Mutating a minibinder against a DUF6434 domain-containing protein

The starting design is a helical minibinder of 91 residues that lays its third helix across a DUF6434 domain-containing protein from Oxalobacteraceae, with its second helix alongside a target loop. All structures and binding effects described here are computed, and none has been measured.

Target sequence: MEFDWHGGIISRHTVVDVHYRNTQNVRRFLLAQCGPQFTFQRDFMAWIRDGAAKTMGDVADEWLRRHRIAR

Starting binder: SLHPRYISPREAKEKLKKLREAVEKLKKRPGLSKRKKRILKHIEKDAKKVEKLIEKLEKKRGKMSKEERQKVIEEIIDLLEIMDVNILWVE

Here is the predicted structure of the unmutated complex.
């Protein structure tokens, strides 16, 4: 049984697996974690794609790291 | 606080058309993996959703509250963004 990236409950420890997809479900999670500034960006989504082992918590933390200076 | 995001039905149609053209070019490439083919299918589902949401804005003008109309506009913008990054994942 694979995780449902469209409707499954995403948490900070949810693993970004080979079935990961850029979905509204992912967007909602990242908005909750990162705040209203979050938006899908090509360079950021490419970083997610690169295959490095990570969780959705790691994804949220990396977004915040990249954007904390852009005030 | 954030300002409400906006796209007109005309602008949304133009963006959707460009994204669909990109999808059609990608579908014609030889050697697409199963994963990439599944991503393309999801992009096409999102395109159909955007199309229906645009039709809703046009067909139900005057029948939606301002709040409901804004939520539909934001969903269109969200889906167009998702389509764009999923196209990147196939490229």
């Amino acid at each position: 049984m694979e995780f449902d990236w469209h409707g499954g409950i995403i948490s900070r420890h949810t693993v970004v697996d080979v079935h990961y997809r850029n979905t509204q479900n992912v967007r909602r999670f990242l908005l909750a974690q990162c705040g209203p500034q979050f938006t899908f960006q090509r360079d950021f989504m490419a970083w997610i794609r690169d295959g490095a082992a990570k969780t959705m918590g790691d994804v949220a933390d990396e977004w915040l790291r990249r954007h904390r200076i852009a005030r | 606080s954030l300002h409400p995001r906006y796209i007109s039905p005309r602008e949304a149609k133009e963006k959707l058309k460009k994204l669909r053209e990109a999808v059609e070019k990608l579908k014609k490439r030889p050697g697409l993996s199963k994963r990439k083919k599944r991503i393309l299918k999801h992009i096409e589902k999102d395109a159909k959703k955007v199309e229906k949401l645009i039709e809703k804005l046009e067909k139900k003008r005057g029948k939606m509250s301002k709040e409901e109309r804004q939520k539909v506009i934001e969903e269109i913008i969200d889906l167009l963004e998702i389509m764009d990054v999923n196209i990147l994942w196939v490229e």

On the binder's third helix, Ile82, Val85, Leu88 and Trp89 cover a target surface that includes Tyr20, Thr23, Phe40, Met45 and Ala46. Among them, Asn86 hydrogen bonds to target Asn22. Salt bridges flank this patch, from binder Asp78 to target Arg27 and from binder Asp84 and Glu91 to target Arg42. Binder Arg5 and Arg38 lie near target Arg27 and Arg21, respectively. Each variant is made from, and compared with, the best design so far, called the parent.

The first variant changes Glu81 to His and Glu91 to Asp, and predicted affinity falls sharply. In the parent, Glu81 hydrogen bonds to target Thr39, and Glu91, at the binder's C-terminus, pairs with target Arg42. The variant cannot be placed on the target with confidence. Aspartate keeps the charge with less reach, which may matter, but the two mutations cannot be judged separately.

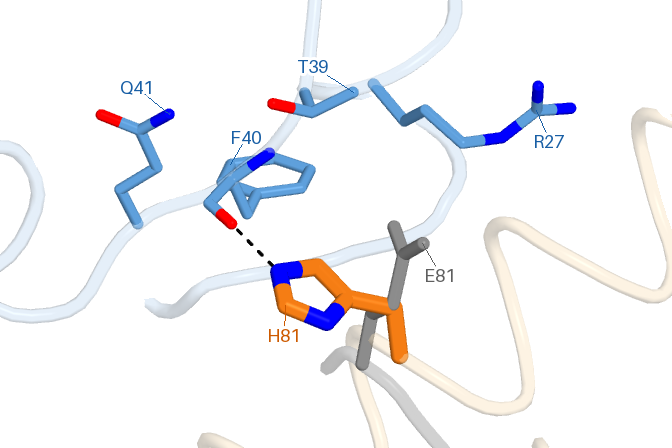
Glu81 to His near target Arg27, Thr39 and Phe40, with the old side chain in gray, the new one in orange and target residues in blue. Here and below, any dashes link polar atoms that lie close in one sampled model; the description keeps to bonds found in a majority of the models.

With Arg5 to Lys and Arg38 to Glu, predicted binding is stronger. Lys5, in a loop, still puts a positive charge near target Arg27. On the second helix, Glu38 turns a like-charge encounter with target Arg21 into a salt bridge, a plausible source of the gain, though it is not tested alone. The improvement comes even though binder Asp84 loses its bonds to target Arg42. This variant becomes the parent.

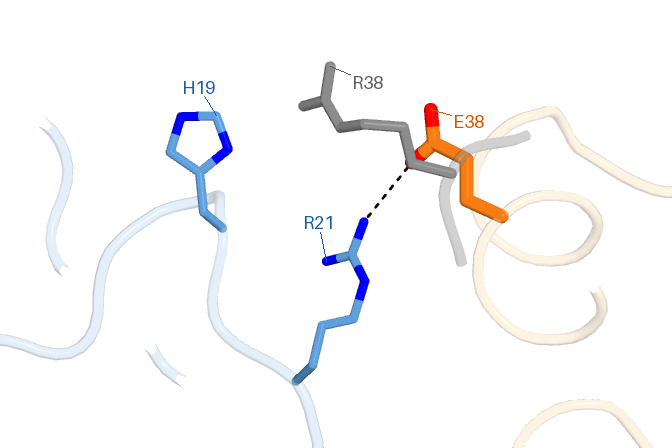
Arg38 to Glu, shown with target His19 and Arg21.

Combining Arg35 to Tyr, Ile39 to Glu and Ile82 to Thr makes predicted binding weaker. On the second helix, Tyr35 removes a positive charge near target Arg21 and Arg49 without finding a lasting contact, and Glu39 gains a salt bridge to Arg21. On the third, Thr82 still touches target Thr23 and Gln24 but no longer reaches Arg27. The smaller, more polar side chain may cost more than the improved charge pairing returns. The parent stays.

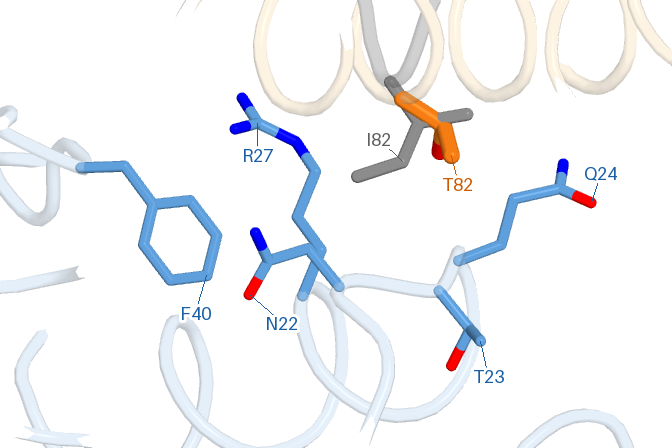
Ile82 to Thr among target Thr23, Gln24, Arg27 and Phe40.

Next come Val85 to Phe and Leu88 to Gln, and predicted affinity falls a long way. The parent's Val85 nestles against target Asn22, Phe40 and Met45, while Leu88 rests on target Arg42. No reliable binding arrangement emerges for the variant. A phenyl ring may be too bulky for the valine's space, and glutamine makes a nonpolar contact polar, so either could be responsible.

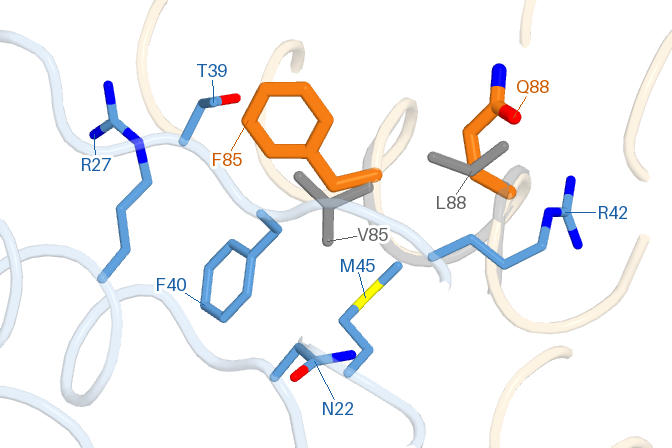
Val85 to Phe and Leu88 to Gln, laid onto the parent's pose beside target Asn22, Phe40, Arg42 and Met45.

Trp89 to Phe, on its own, gives much stronger predicted binding. In the parent, the tryptophan contacts target Met45 and Arg49. Phenylalanine keeps both and adds Tyr20 and Asn22. Nearby, binder Asp84 recovers its salt bridge and backbone hydrogen bond with target Arg42, and binder Val85 gains a backbone hydrogen bond to target Asn22. The smaller ring seems to let the end of the helix settle more snugly. Phe89 is carried forward.

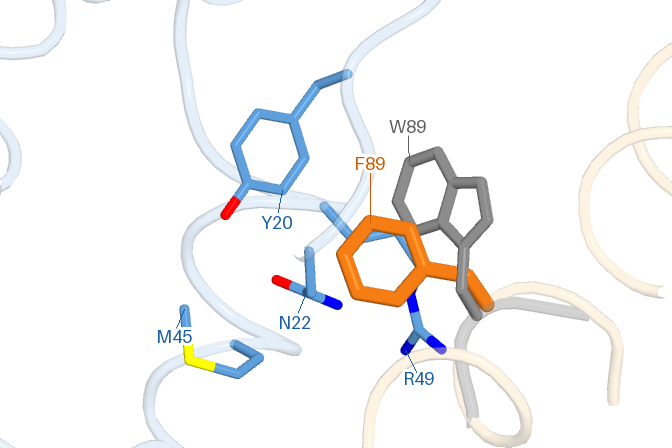
Trp89 to Phe with target Tyr20, Asn22, Met45 and Arg49, the old binder laid onto the new pose.

When Leu79 to Gln is paired with Asp84 to Asn, predicted affinity falls steeply. Binder position 79 only grazes target Gln24 with either side chain. Asn84 resembles aspartate in shape but lacks its charge, and it loses hold of target Arg42 entirely. Binder Val85 also loses its contact with that arginine and its backbone hydrogen bond to target Asn22. The missing charge is the likelier cause, although this pair does not isolate it.

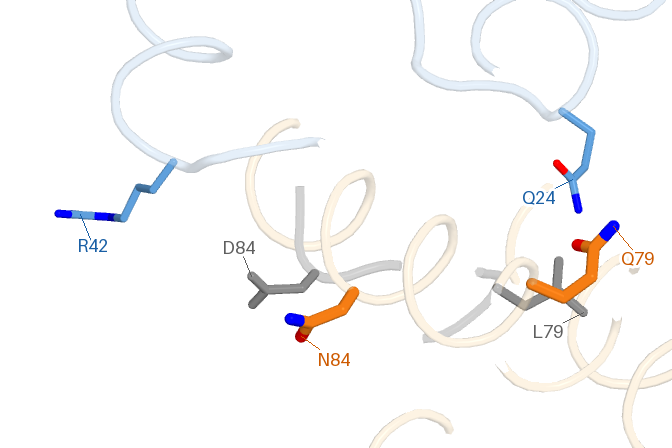
Asp84 to Asn and Leu79 to Gln, with target Gln24 and Arg42.

Changing Glu14 to Arg leaves predicted affinity about where it was. This position is on the first helix, and neither side chain has a persistent contact with the target, which probably explains why even a charge reversal is tolerated. The parent keeps Glu14.

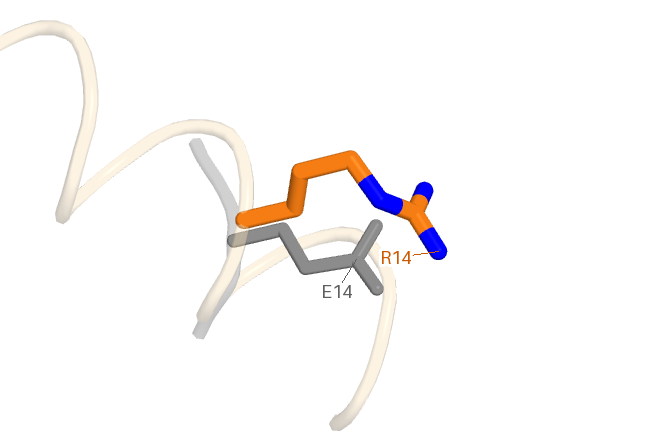
Glu14 to Arg, with no target residue close enough to draw.

Reverting Lys5 to Arg makes no appreciable difference to predicted binding. The parent's lysine has no stable target contact, while arginine again comes near target Arg27, apparently at little cost. This hints that the earlier gain from mutating binder positions 5 and 38 owed more to position 38, though the background has since changed. Lys5 stays.

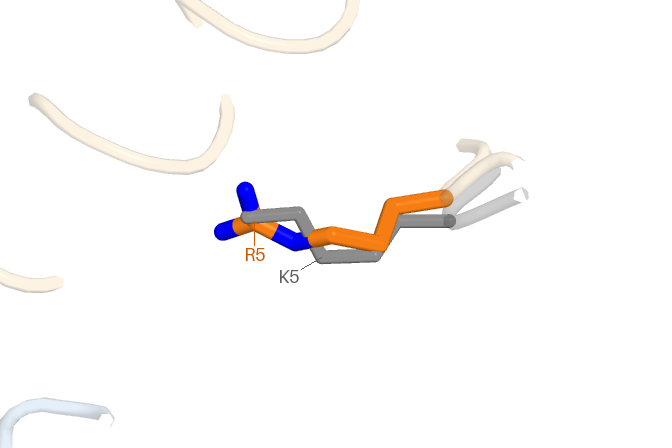
Lys5 to Arg, with no target residue within drawing distance.

For Asn86 to Ala, predicted binding is far weaker. Asn86 lies against target Asn22 and hydrogen bonds to both its backbone and its side chain. Alanine's methyl group can make neither bond, and the variant has no convincing docked position. Because hydrogen bonds are directional, the asparagine probably helps fix the helix's alignment on the target loop.

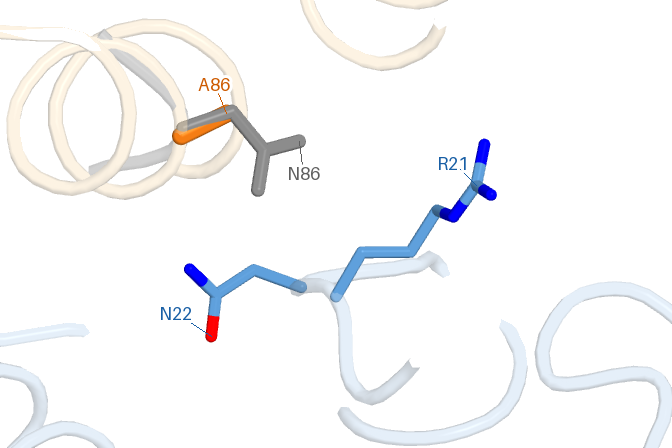
Asn86 to Ala, laid onto the parent's pose next to target Arg21 and Asn22.

The next variant takes Phe89 to Leu, and predicted affinity falls heavily. The parent's ring touches target Tyr20, Asn22, Met45 and Arg49, whereas with leucine the binder's placement becomes uncertain. Hydrophobicity alone appears insufficient. Taken with the tryptophan result, this suggests a site suited to a flat aromatic ring of moderate size.

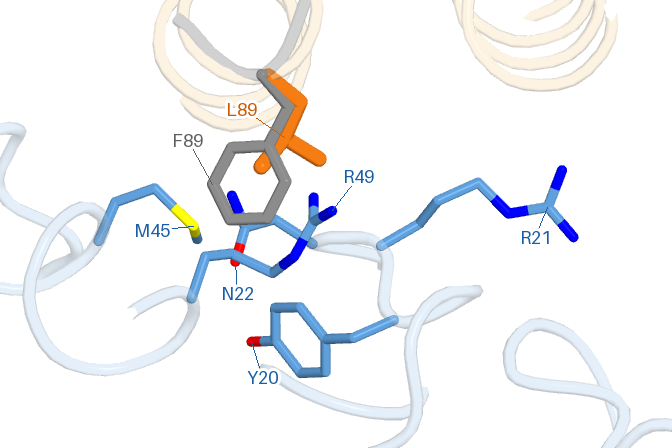
Phe89 to Leu, surrounded by target Tyr20, Asn22, Met45 and Arg49.

Asp84 to Ser, as a single mutation, makes predicted binding much weaker. Serine keeps none of the aspartate's interactions with target Arg42. The loss spreads along the helix: binder Val85 gives up its contact with Arg42 and its backbone bond to target Asn22, and binder Leu88 comes away from target Ala46. Both neutral replacements at position 84 disturb the neighbours similarly, which suggests that the carboxylate anchors this stretch.

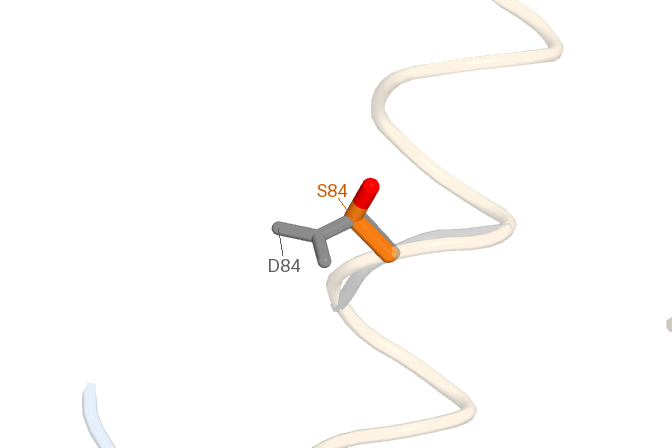
Asp84 to Ser, with the old binder laid onto the new pose and no target residue near enough to draw.

With Glu38 to Arg, His42 to Tyr and Glu75 to Asp together, predicted affinity rises. In this parent, Glu38 only brushes target Arg21, so there is no longer a salt bridge to lose, and the restored arginine hydrogen bonds to target His19. Binder His42 touches target His6 and hydrogen bonds to Arg21, while its replacement, Tyr42, lies against Arg21. Position 75, on the third helix, has no regular contact in either form. No one mutation can take the credit, but the preferred residue at 38 seems to depend on its surroundings. All three pass into the new parent.

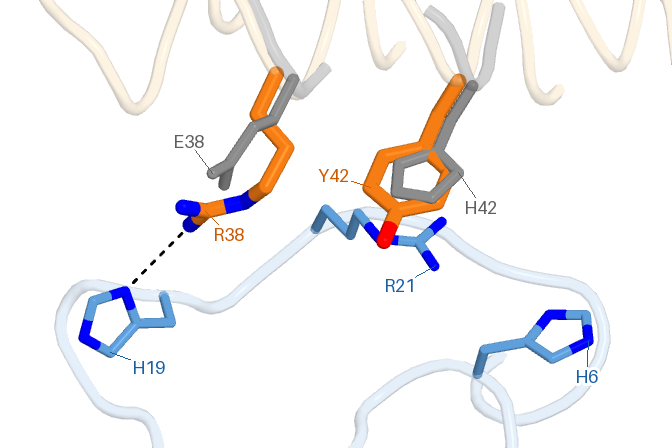
His42 to Tyr and Glu38 to Arg, with target His6, His19 and Arg21.

A variant carrying Tyr42 to His, Val85 to Ile and Leu88 to Gln has far weaker predicted binding. It yields no trustworthy complex, so only the parent's contacts offer clues. Tyr42 leans on target Arg21, Val85 fits among target Asn22, Phe40, Arg42 and Met45, and Leu88 spans target Arg42, Met45, Ala46 and Arg49. As before, a larger residue at 85 arrives with glutamine at 88, so crowding cannot be distinguished from lost nonpolar contact, and removing the tyrosine may also contribute.

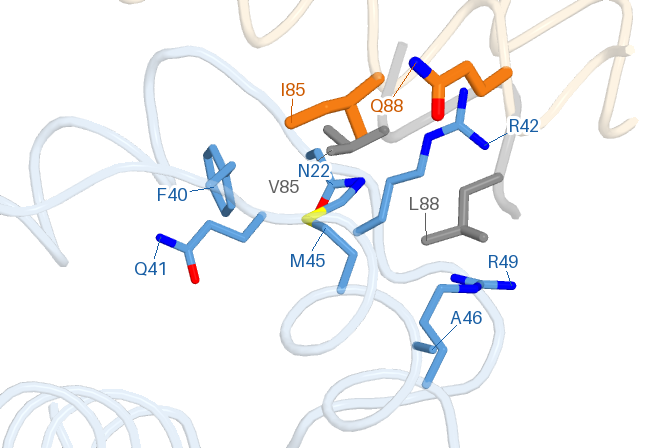
Val85 to Ile and Leu88 to Gln, facing target Asn22, Phe40, Arg42, Met45 and Ala46.

After Glu81 to Lys, predicted affinity is essentially unchanged. Glu81 forms a salt bridge with target Arg27 in this parent, whereas lysine hydrogen bonds to target Thr39. Binder Asp78 also loses its backbone hydrogen bond to Arg27. The new bond may offset these losses, and a negative charge at 81 looks dispensable. The parent retains Glu81.

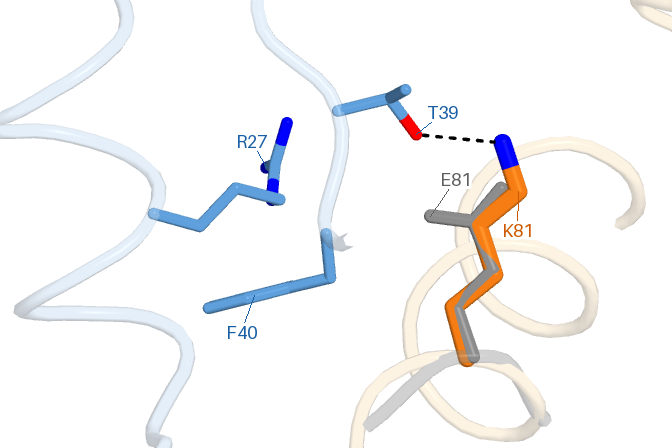
Glu81 to Lys beside target Arg27, Thr39 and Phe40.

Mutating Arg38 to Leu and Ile82 to Asn produces a large fall in predicted affinity. Leu38 loses the hydrogen bond to target His19 and finds nothing in its place. Asn82 trades isoleucine's packing against target Thr23, Gln24 and Phe40 for contact with Asn22 and hydrogen bonds to Gln24 and Arg27. Meanwhile, binder Val85 and Asn86 each lose a hydrogen bond to target Asn22. As with threonine, a polar residue at 82 may be a poor substitute, though neither is tested alone.

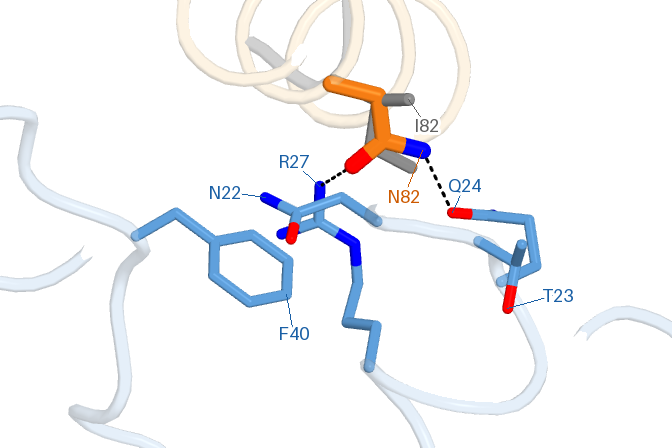
Ile82 to Asn with target Asn22, Thr23, Gln24, Arg27 and Phe40.

With Phe89 to His and Glu91 to Gln, predicted binding is much weaker. Histidine puts a smaller, more polar ring where phenylalanine meets target Tyr20, Asn22, Met45 and Arg49, and glutamine removes a charge that pairs with target Arg42. Either could hurt, and the modelled complex is too uncertain to show which. The parent is kept.

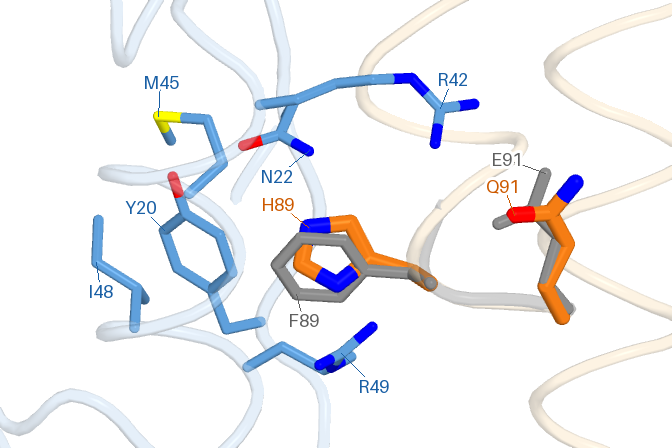
Phe89 to His and Glu91 to Gln, laid onto the parent's pose with target Tyr20, Arg42, Met45 and Arg49.

The best design overall differs from the start by Arg5 to Lys, His42 to Tyr, Glu75 to Asp and Trp89 to Phe, with position 38 back at its original arginine. Its predicted binding is far stronger than the starting design's, and its interface is modelled with confidence.

Final binder: SLHPKYISPREAKEKLKKLREAVEKLKKRPGLSKRKKRILKYIEKDAKKVEKLIEKLEKKRGKMSKEERQKVIEDIIDLLEIMDVNILFVE

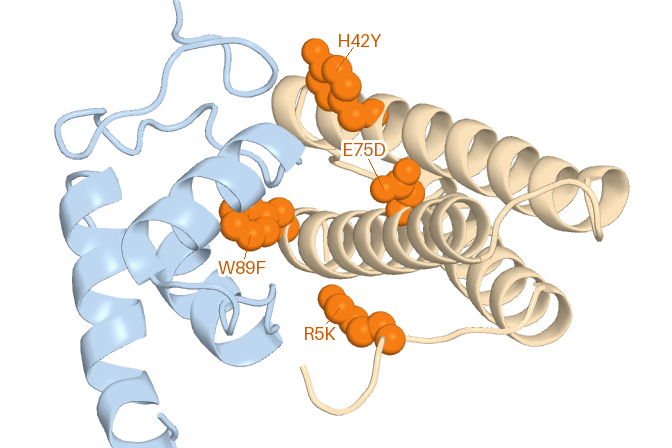
The whole final complex, with the target in pale blue, the binder in pale orange and side chains that differ from the start as orange spheres.

Against this target, the predictions favor an interface carried by the binder's third helix. The clearest preferences, each backed by a single mutation, are Phe89 against target Tyr20, Met45 and Arg49, Asn86 hydrogen bonding to target Asn22, and a negatively charged Asp84 at target Arg42. Less directly, they favor nonpolar Ile82 and Leu88, a compact Val85 and glutamate at 91. Binder Asp78 pairs with target Arg27, though it is never varied. On the second helix, Arg38 and Tyr42 suit the target loop at His19 and Arg21, while binder positions 5, 14 and 81 tolerate the single changes tried. The predictions argue against tryptophan or leucine at 89, removing the amide at 86 or the charge at 84 and, more tentatively, enlarging 85 or making 82 or 88 polar.